# Fitting an antibody to the sheet face of an acetolactate synthase subunit

How does an antibody grip a β-sheet where small hydrophobic patches lie among charged and polar side chains? Covering the patches can pay, but polar groups stripped of water need new partners. That is the problem posed by this site on a putative acetolactate synthase small subunit.

Target sequence: MRYQLDLVLKPVEGALLRAIGMAERRGFAPLSIRGASAADDAGRWHLQMVVDGTRPGESLRLQMEKVYDCESVRVTALDVAP

Starting antibody Fv: VH: QVQLQESGPGLVKPSETLSLTCTVSGFSDNNNIIHWVRQAPGKGLEWLGVIYPELTTFYNTPFTSRLTISVDTSKNQFSLKLSSVTAADTAVYYCAREKFLPLAHWGQGTLVTVSS VL: EIVLTQSPDFQSVTPKEKVTITCRASQSVHGNLHWYQQKPDQSPKLLIQHASLLASGIPSRFSGSGSGTDFTLTINSLEAEDAATYYCQQSSVYPSTFGQGTKLEIK

A model of the two together, with the target as the first chain:
């Protein structure tokens, strides 16, 4: 199942790599990564990832929401039936 | 400069299909997450649905049987079709582009009146 | 479905006053709460994103706070052009939902 991860991360050292690593360690393999630091948003990272995994995306969302670095999290299933 | 433009007929007869187009321009890539939102006269905002670049769609529960959102990626044109319309579907219809969750860019809106 | 309840529905305010509008979610939306301003006959405009982050080009008199279920939009010194209807929106889960709106008028 492919999921899109939409994240807003605090501008702290290592937040980007910790977020990516968390998804991978929990069985959600990154397929694409896009983002940038937003100067007009106090340097926060805005990150979009497409990941592939066999676990429920809701479990990843709940885990990401508990991370100090994450200010906003949305996880969206992309391979839903029409 | 980012622009969204809704277009379509302003008047639709009851039981027919409402069909709208949203043209999106001013972005450097075609990674558009496009939402549709409507507003009945004097009422609040009602979320209708969304389409992702992977063509995945999500619809608001009351509309799942009547609503189709699609895209022509060659033209960056997004379409909304709402079948079997009634007077309750009279509203201003907006398309909006998501930027990292919020709806950052909105079209001007188009009024659709359902009347016999 | 997550219901967003705004308070008040309507407020008549004097320029230069501080205005507070609340949005309460029926279940946690974490930080996925956004505020929009809509003037008569205009499209909504993004005001506050991710609960507390000012959108581009928005005056600093606007601020947002909250997390989870309780959120606040504050206008610290009201200007005449701030007369509008304000909506909160959650983007945590689909279907996305809006609050019923708060109309501000100038006395």
């Amino acid at each position: 199942m492919r999921y899109q991860l939409d994240l807003v991360l605090k501008p702290v050292e290592g937040a980007l790599l910790r977020a990516i690593g968390m998804a991978e360690r929990r069985g959600f393999a990154p397929l694409s990564i896009r983002g940038a630091s937003a100067a007009d948003d106090a340097g926060r990272w805005h990150l979009q990832m497409v990941v592939d995994g066999t676990r429920p995306g809701e479990s990843l969302r709940l885990q990401m929401e508990k991370v100090y670095d994450c200010e906003s999290v949305r996880v969206t299933a992309l391979d839903v039936a029409p | 400069q980012v622009q969204l433009q809704e277009s379509g007929p302003g008047l639709v007869k009851p039981s027919e299909t409402l069909s709208l187009t949203c043209t999106v321009s001013g972005f450097s890539d075609n990674n558009n997450i496009i939402h549709w939102v409507r507003q009945a006269p004097g009422k609040g905002l009602e979320w209708l649905g969304v389409i992702y670049p992977e063509l995945t769609t999500f619809y608001n529960t009351p509309f799942t049987s009547r609503l189709t959102i699609s895209v022509d990626t060659s033209k960056n044109q997004f379409s909304l079709k709402l079948s079997s319309v009634t007077a309750a579907d009279t509203a201003v219809y907006y398309c909006a582009r998501e930027k990292f969750l919020p709806l950052a860019h909105w079209g001007q809106g188009t009024l659709v009146t359902v009347s016999s | 479905e997550i219901v967003l309840t705004q308070s008040p529905d309507f407020q008549s305010v004097t320029p230069k006053e501080k205005v507070t509008i609340t949005c309460r979610a029926s279940q946690s939306v974490h930080g996925n709460l956004h505020w929009y301003q809509q003037k008569p006959d205009q499209s909504p405009k993004l005001l506050i994103q991710h609960a507390s982050l000012l959108a581009s080009g928005i005056p600093s008199r606007f601020s947002g706070s909250g997390s989870g279920t309780d959120f606040t939009l504050t206008i610290n010194s009201l200007e005449a052009e701030d007369a509008a209807t304000y909506y909160c929106q959650q983007s945590s889960v689909y279907p996305s939902t809006f609050g019923q709106g708060t109309k501000l008028e100038i006395k």

All structures and binding effects here are computed predictions, and none is measured. HC and LC mark the antibody's heavy and light chains, each numbered sequentially. Every candidate is built on the running best, initially the starting design, whose placement on the target is uncertain.

## 1. HC E98V + LC Q49Y

Q: Can HC E98V + LC Q49Y out-bind the running best?

A: No, it is predicted to fall short. The replacements remove a negative charge from CDR-H3 and add an aromatic ring to the LC framework. Neither design docks convincingly, so contacts cannot explain the result.

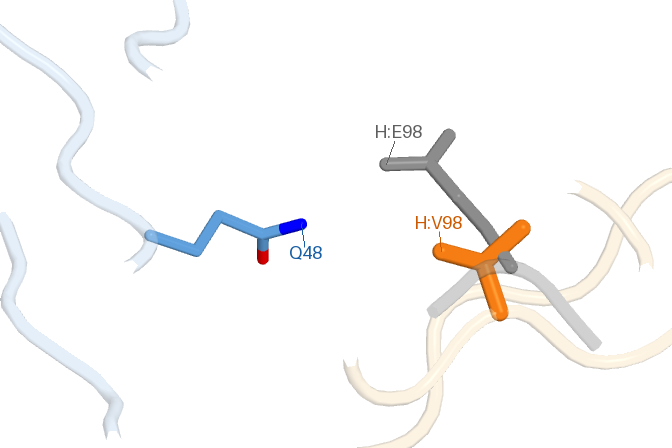
HC E98V near target Gln48, with the old side chain overlaid in gray, the new one in orange and the target in blue. Each close-up shows one of several predicted models, with close polar atoms joined by dashes; only those that persist from model to model count as bonds in the text.

## 2. HC N31W + HC L101A

Q: If the running best acquires HC N31W + HC L101A, which way does binding move?

A: Downward, the prediction says. CDR-H1 gains a bulky ring while CDR-H3 loses most of a hydrophobic side chain. With no reliable complex, the cause stays open.

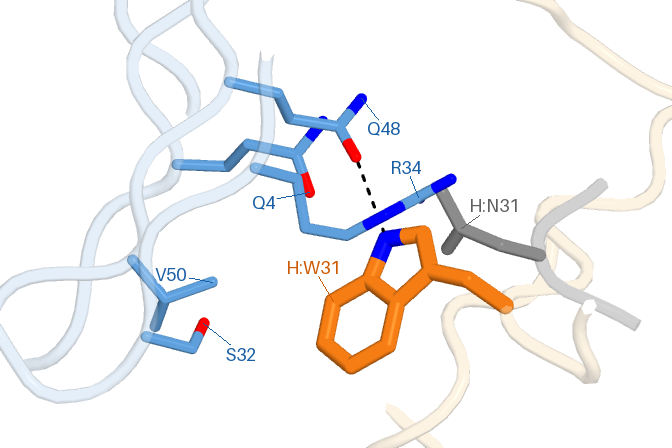
HC N31W with target Gln4, Ser32, Arg34, Gln48 and Val50.

## 3. LC N32H

Q: How does LC N32H look for binding?

A: Poor; predicted binding deteriorates. A small amide in CDR-L1 becomes a larger polar ring, and the antibody's position remains too uncertain to show why that hurts. The starting design stays the running best.

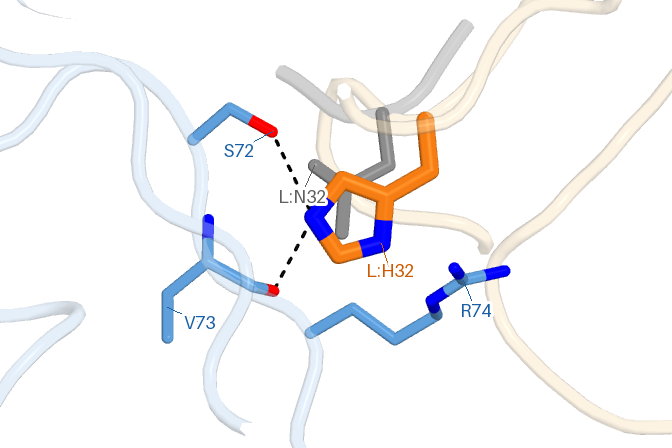
LC N32H with target Ser72, Val73 and Arg74.

## 4. HC E54N + LC N32L

Q: How does HC E54N + LC N32L bind compared with the running best?

A: Far more tightly, as modelled, and a well-defined complex emerges. HC Asn54 in CDR-H2 grazes target Gln4, Arg34 and Val50, while LC Leu32 brushes target Ser72 and Val73.

Such light contacts hardly explain so large a gain. Shedding a charge and a polar amide at these positions may make burial cheaper, but this candidate cannot separate the effects. Both replacements carry forward.

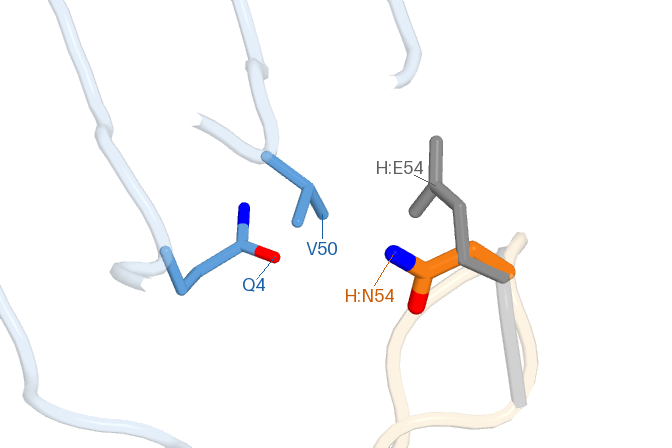
HC E54N, overlaid beside target Gln4 and Val50.

## 5. HC F100S + HC L101F

Q: Does HC F100S + HC L101F sacrifice binding strength?

A: No, predicted strength improves. In CDR-H3, HC Phe100 lies against target Val8, Ala38, Asp41, Arg44, Trp45 and His46. Serine keeps only His46, but hydrogen-bonds to it. Next door, HC Leu101 covers target Asp6 and Val8, and phenylalanine extends that reach to Ser72, Val73 and Arg74.

Elsewhere, HC Phe58 settles against target Gln4, and HC Glu98 no longer crowds the like-charged target Asp6. A flat ring may suit the sheet better at HC position 101, though the credit belongs to the pair. Both replacements are kept.

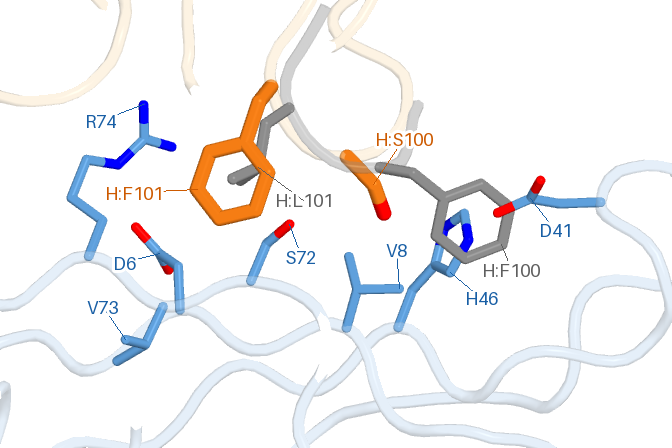
HC F100S + HC L101F with target Asp6, Val8, Asp41, His46 and Ser72 through Arg74.

## 6. HC S100V + LC Y94W

Q: Can HC S100V + LC Y94W bind more tightly than the running best?

A: No, its computed binding falls short. HC Val100 adds contact with target Val8 but cannot hydrogen-bond to His46. In CDR-L3, LC Trp94 still rests on target Arg74 and Thr76 but lacks tyrosine's hydrogen bond to Arg74. HC Phe58 also loses target Gln4. Extra nonpolar surface apparently fails to repay these losses.

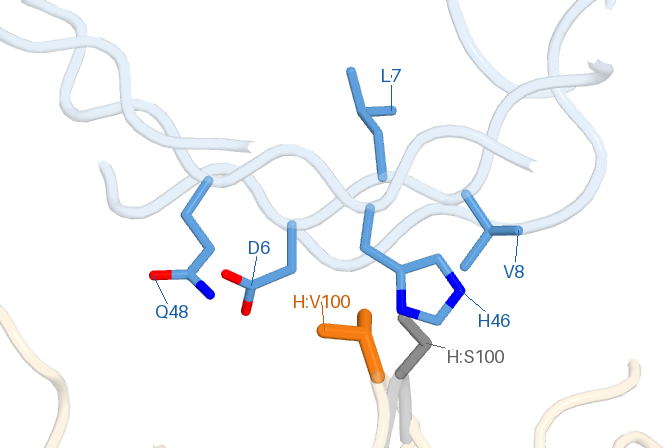
HC S100V with target Asp6, Leu7, Val8, His46 and Gln48.

## 7. HC N54R + LC L32H

Q: Suppose the running best takes on HC N54R + LC L32H. Where does binding go?

A: Sharply downward, by prediction. In the running best, HC Asn54 hydrogen-bonds to target Gln4, and LC Leu32 skims target Ser72 and Val73. The candidate has no dependable placement. Arginine may be repelled by target Arg34, and histidine may be too polar for its spot.

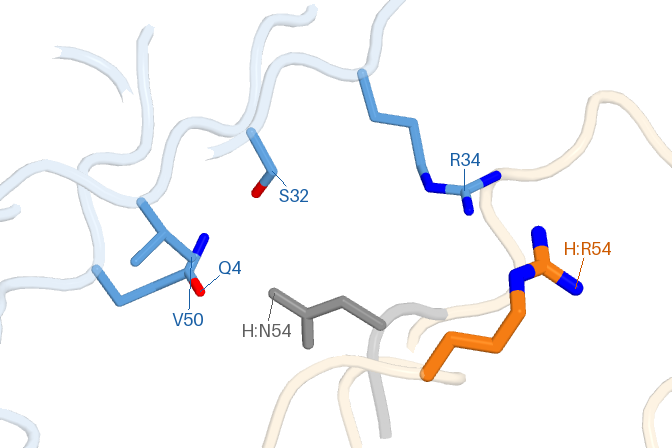
HC N54R, overlaid beside target Gln4, Ser32, Arg34 and Val50.

## 8. HC S100T

Q: What is the binding outlook for HC S100T?

A: Promising: predicted binding improves. Threonine retains serine's contact and hydrogen bond with target His46, adds a hydrogen bond to target Gln48, and leans on target Val8. It seems to combine serine's hydroxyl with valine's branched shape, suiting a spot that is partly polar and partly greasy. HC Thr100 joins the running best.

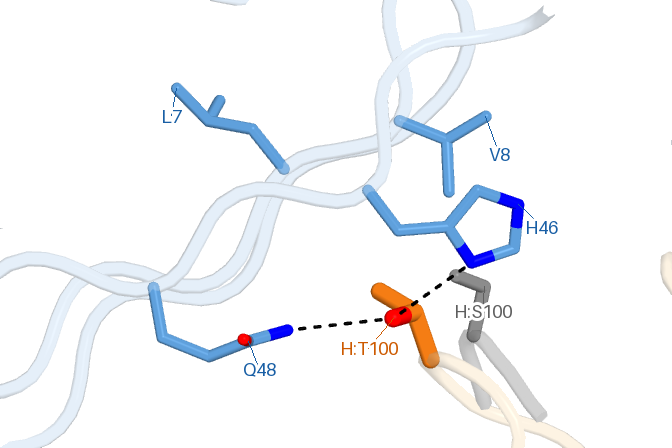
HC S100T with target Leu7, Val8, His46 and Gln48.

## 9. HC K99D + LC Y94P

Q: How does binding by HC K99D + LC Y94P compare with the running best?

A: It is predicted to be far weaker, with no clear binding geometry. HC Lys99 forms a salt bridge with target Asp40 and touches His46, so aspartate probably turns attraction into repulsion. Proline removes the LC Tyr94 ring and hydroxyl that engage target Arg74. Either loss could dominate.

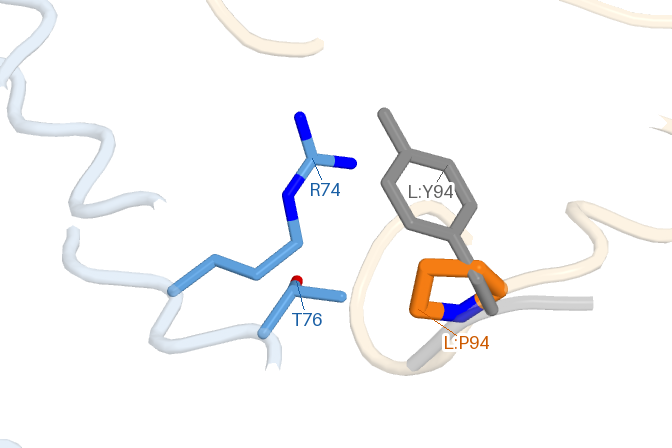
LC Y94P with target Arg74 and Thr76.

## 10. HC F101Y + LC Y94L

Q: Does HC F101Y + LC Y94L cost binding strength?

A: Yes, a great deal in the prediction, and the complex becomes uncertain. Tyrosine adds a hydroxyl that may fit poorly where HC Phe101 meets target Val8 and Val73. Leucine cannot reproduce the hydrogen bond from LC Tyr94 to target Arg74. Neither effect is isolated.

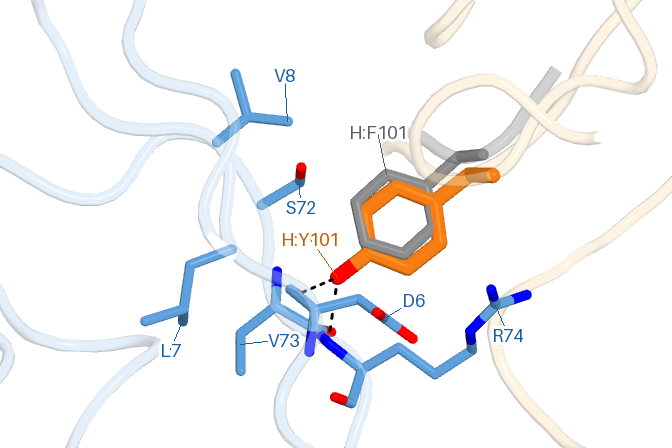
HC F101Y with target Asp6 through Val8 and Ser72 through Arg74.

## 11. LC L32N

Q: Can LC L32N out-bind the running best?

A: No, it is predicted to fall far short. Leucine only brushes target Ser72 and Val73, whereas the restored asparagine hydrogen-bonds to the Val73 backbone, so contacts alone do not explain the drop. Perhaps pulling the amide out of water costs more than the bond returns. This lone reversal shows that LC Leu32 matters in its own right.

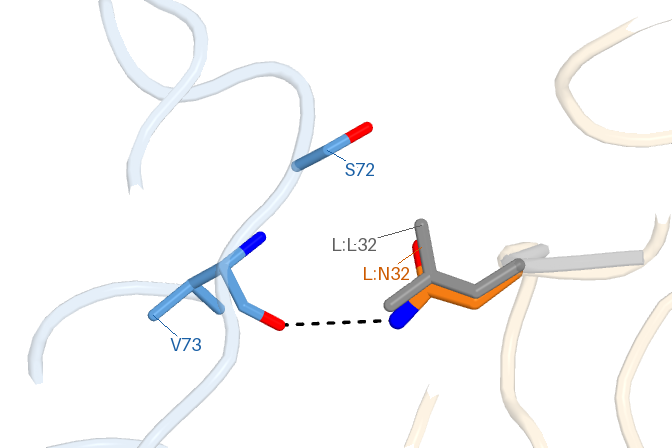
LC L32N with target Ser72 and Val73.

## 12. HC F58P + HC F101H

Q: If the running best picks up HC F58P + HC F101H, which way does binding shift?

A: Steeply downward, as computed, with no trustworthy docking. HC Phe58 in CDR-H2 covers target Gln4, Thr76 and Leu78, a span proline is unlikely to match. Histidine makes the HC Phe101 ring smaller and more polar. Both hydrophobic patches may suffer.

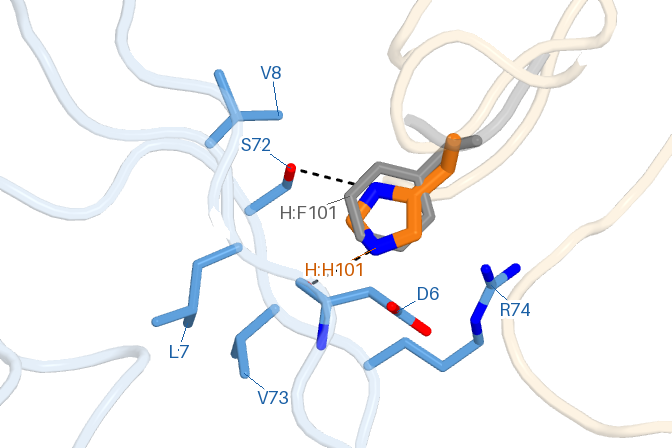
HC F101H with target Asp6 through Val8 and Ser72 through Arg74.

## 13. HC F101A

Q: How does HC F101A look for binding?

A: Very poor; predicted binding drops heavily, and the antibody loses its defined position. Alanine deletes the ring spanning target Asp6, Val8, Ser72, Val73 and Arg74. Since nothing else is replaced, this points to HC Phe101 as an anchor across these strands.

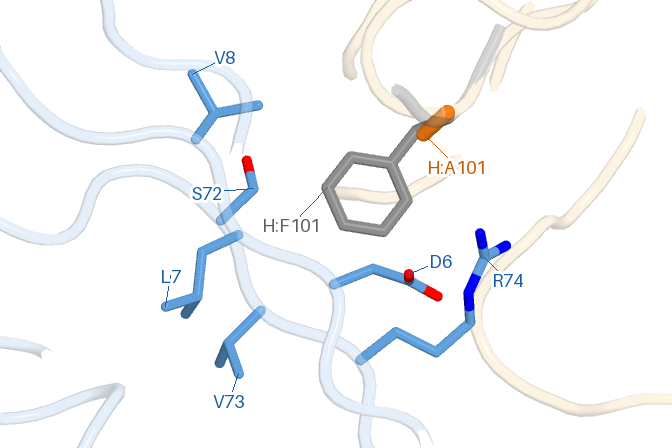
HC F101A, overlaid beside target Asp6 through Val8 and Ser72 through Arg74.

## 14. HC T100D + LC Y94N

Q: How does HC T100D + LC Y94N bind relative to the running best?

A: Much more weakly, as modelled, and its contacts cannot be assigned. Aspartate may bury a charge where HC Thr100 meets target Val8, His46 and Gln48. Asparagine lacks the broad face that LC Tyr94 lays on target Arg74 and Thr76. Either could be responsible.

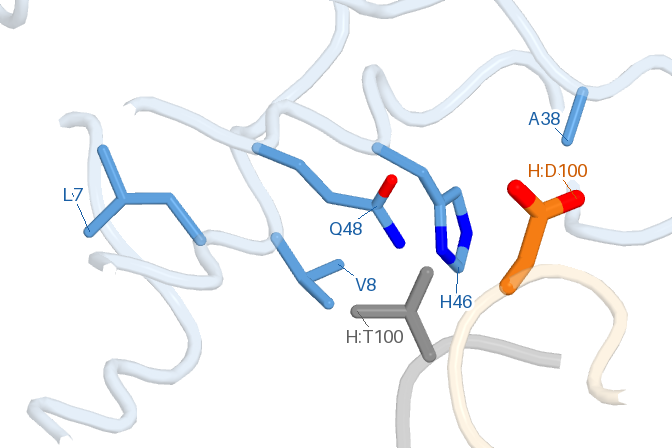
HC T100D with target Leu7, Val8, Ala38, His46 and Gln48.

## 15. LC H30D + LC Y94E

Q: Does LC H30D + LC Y94E give up binding strength?

A: Yes, the predicted loss is large, leaving no settled complex. LC His30 in CDR-L1 rests against target Arg61, as LC Tyr94 does against target Arg74. Acids might seem natural partners for arginines, but the result suggests that ring contact is worth more at one or both positions.

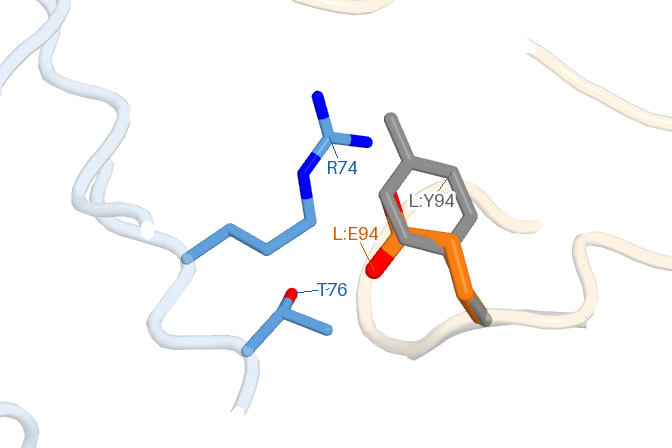
LC Y94E, overlaid beside target Arg74 and Thr76.

## What this target wants

The overall best is candidate 8, which differs from the start by HC E54N + HC F100T + HC L101F + LC N32L. It is predicted to bind far better, through a confidently modelled interface.

Its sequence: VH: QVQLQESGPGLVKPSETLSLTCTVSGFSDNNNIIHWVRQAPGKGLEWLGVIYPNLTTFYNTPFTSRLTISVDTSKNQFSLKLSSVTAADTAVYYCAREKTFPLAHWGQGTLVTVSS VL: EIVLTQSPDFQSVTPKEKVTITCRASQSVHGLLHWYQQKPDQSPKLLIQHASLLASGIPSRFSGSGSGTDFTLTINSLEAEDAATYYCQQSSVYPSTFGQGTKLEIK

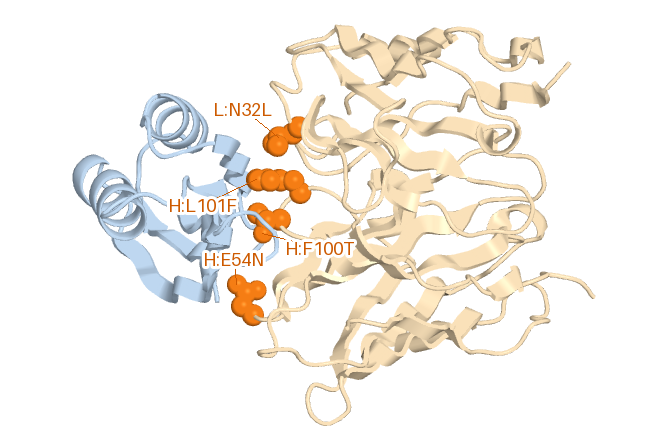
The final complex, with the target pale blue, the antibody pale orange and side chains that differ from the start as orange spheres.

The predictions favor aromatic rings across the sheet: HC Phe101 over target Val8 and Val73, HC Phe58 over target Thr76 and Leu78, and LC Tyr94 against target Arg74. Only the first is tested alone. They also favor a small, branched, hydroxyl-bearing threonine at HC position 100 and a nonpolar leucine at LC position 32, accompanied by neutral HC Asn54.

In the model, polar partners complete the fit. Target Arg74 forms a salt bridge with HC Glu98 and hydrogen bonds with HC Tyr52, LC Tyr94 and the LC Ser91 backbone. Target Asp6 pairs with HC Tyr52, and target Asp40 with HC Lys99.

The predictions most clearly discourage stripping the ring from HC Phe101 or making LC position 32 polar. Paired replacements also caution against replacing LC Tyr94, reversing the charge of HC Lys99, or placing a charge at HC position 54 or 100.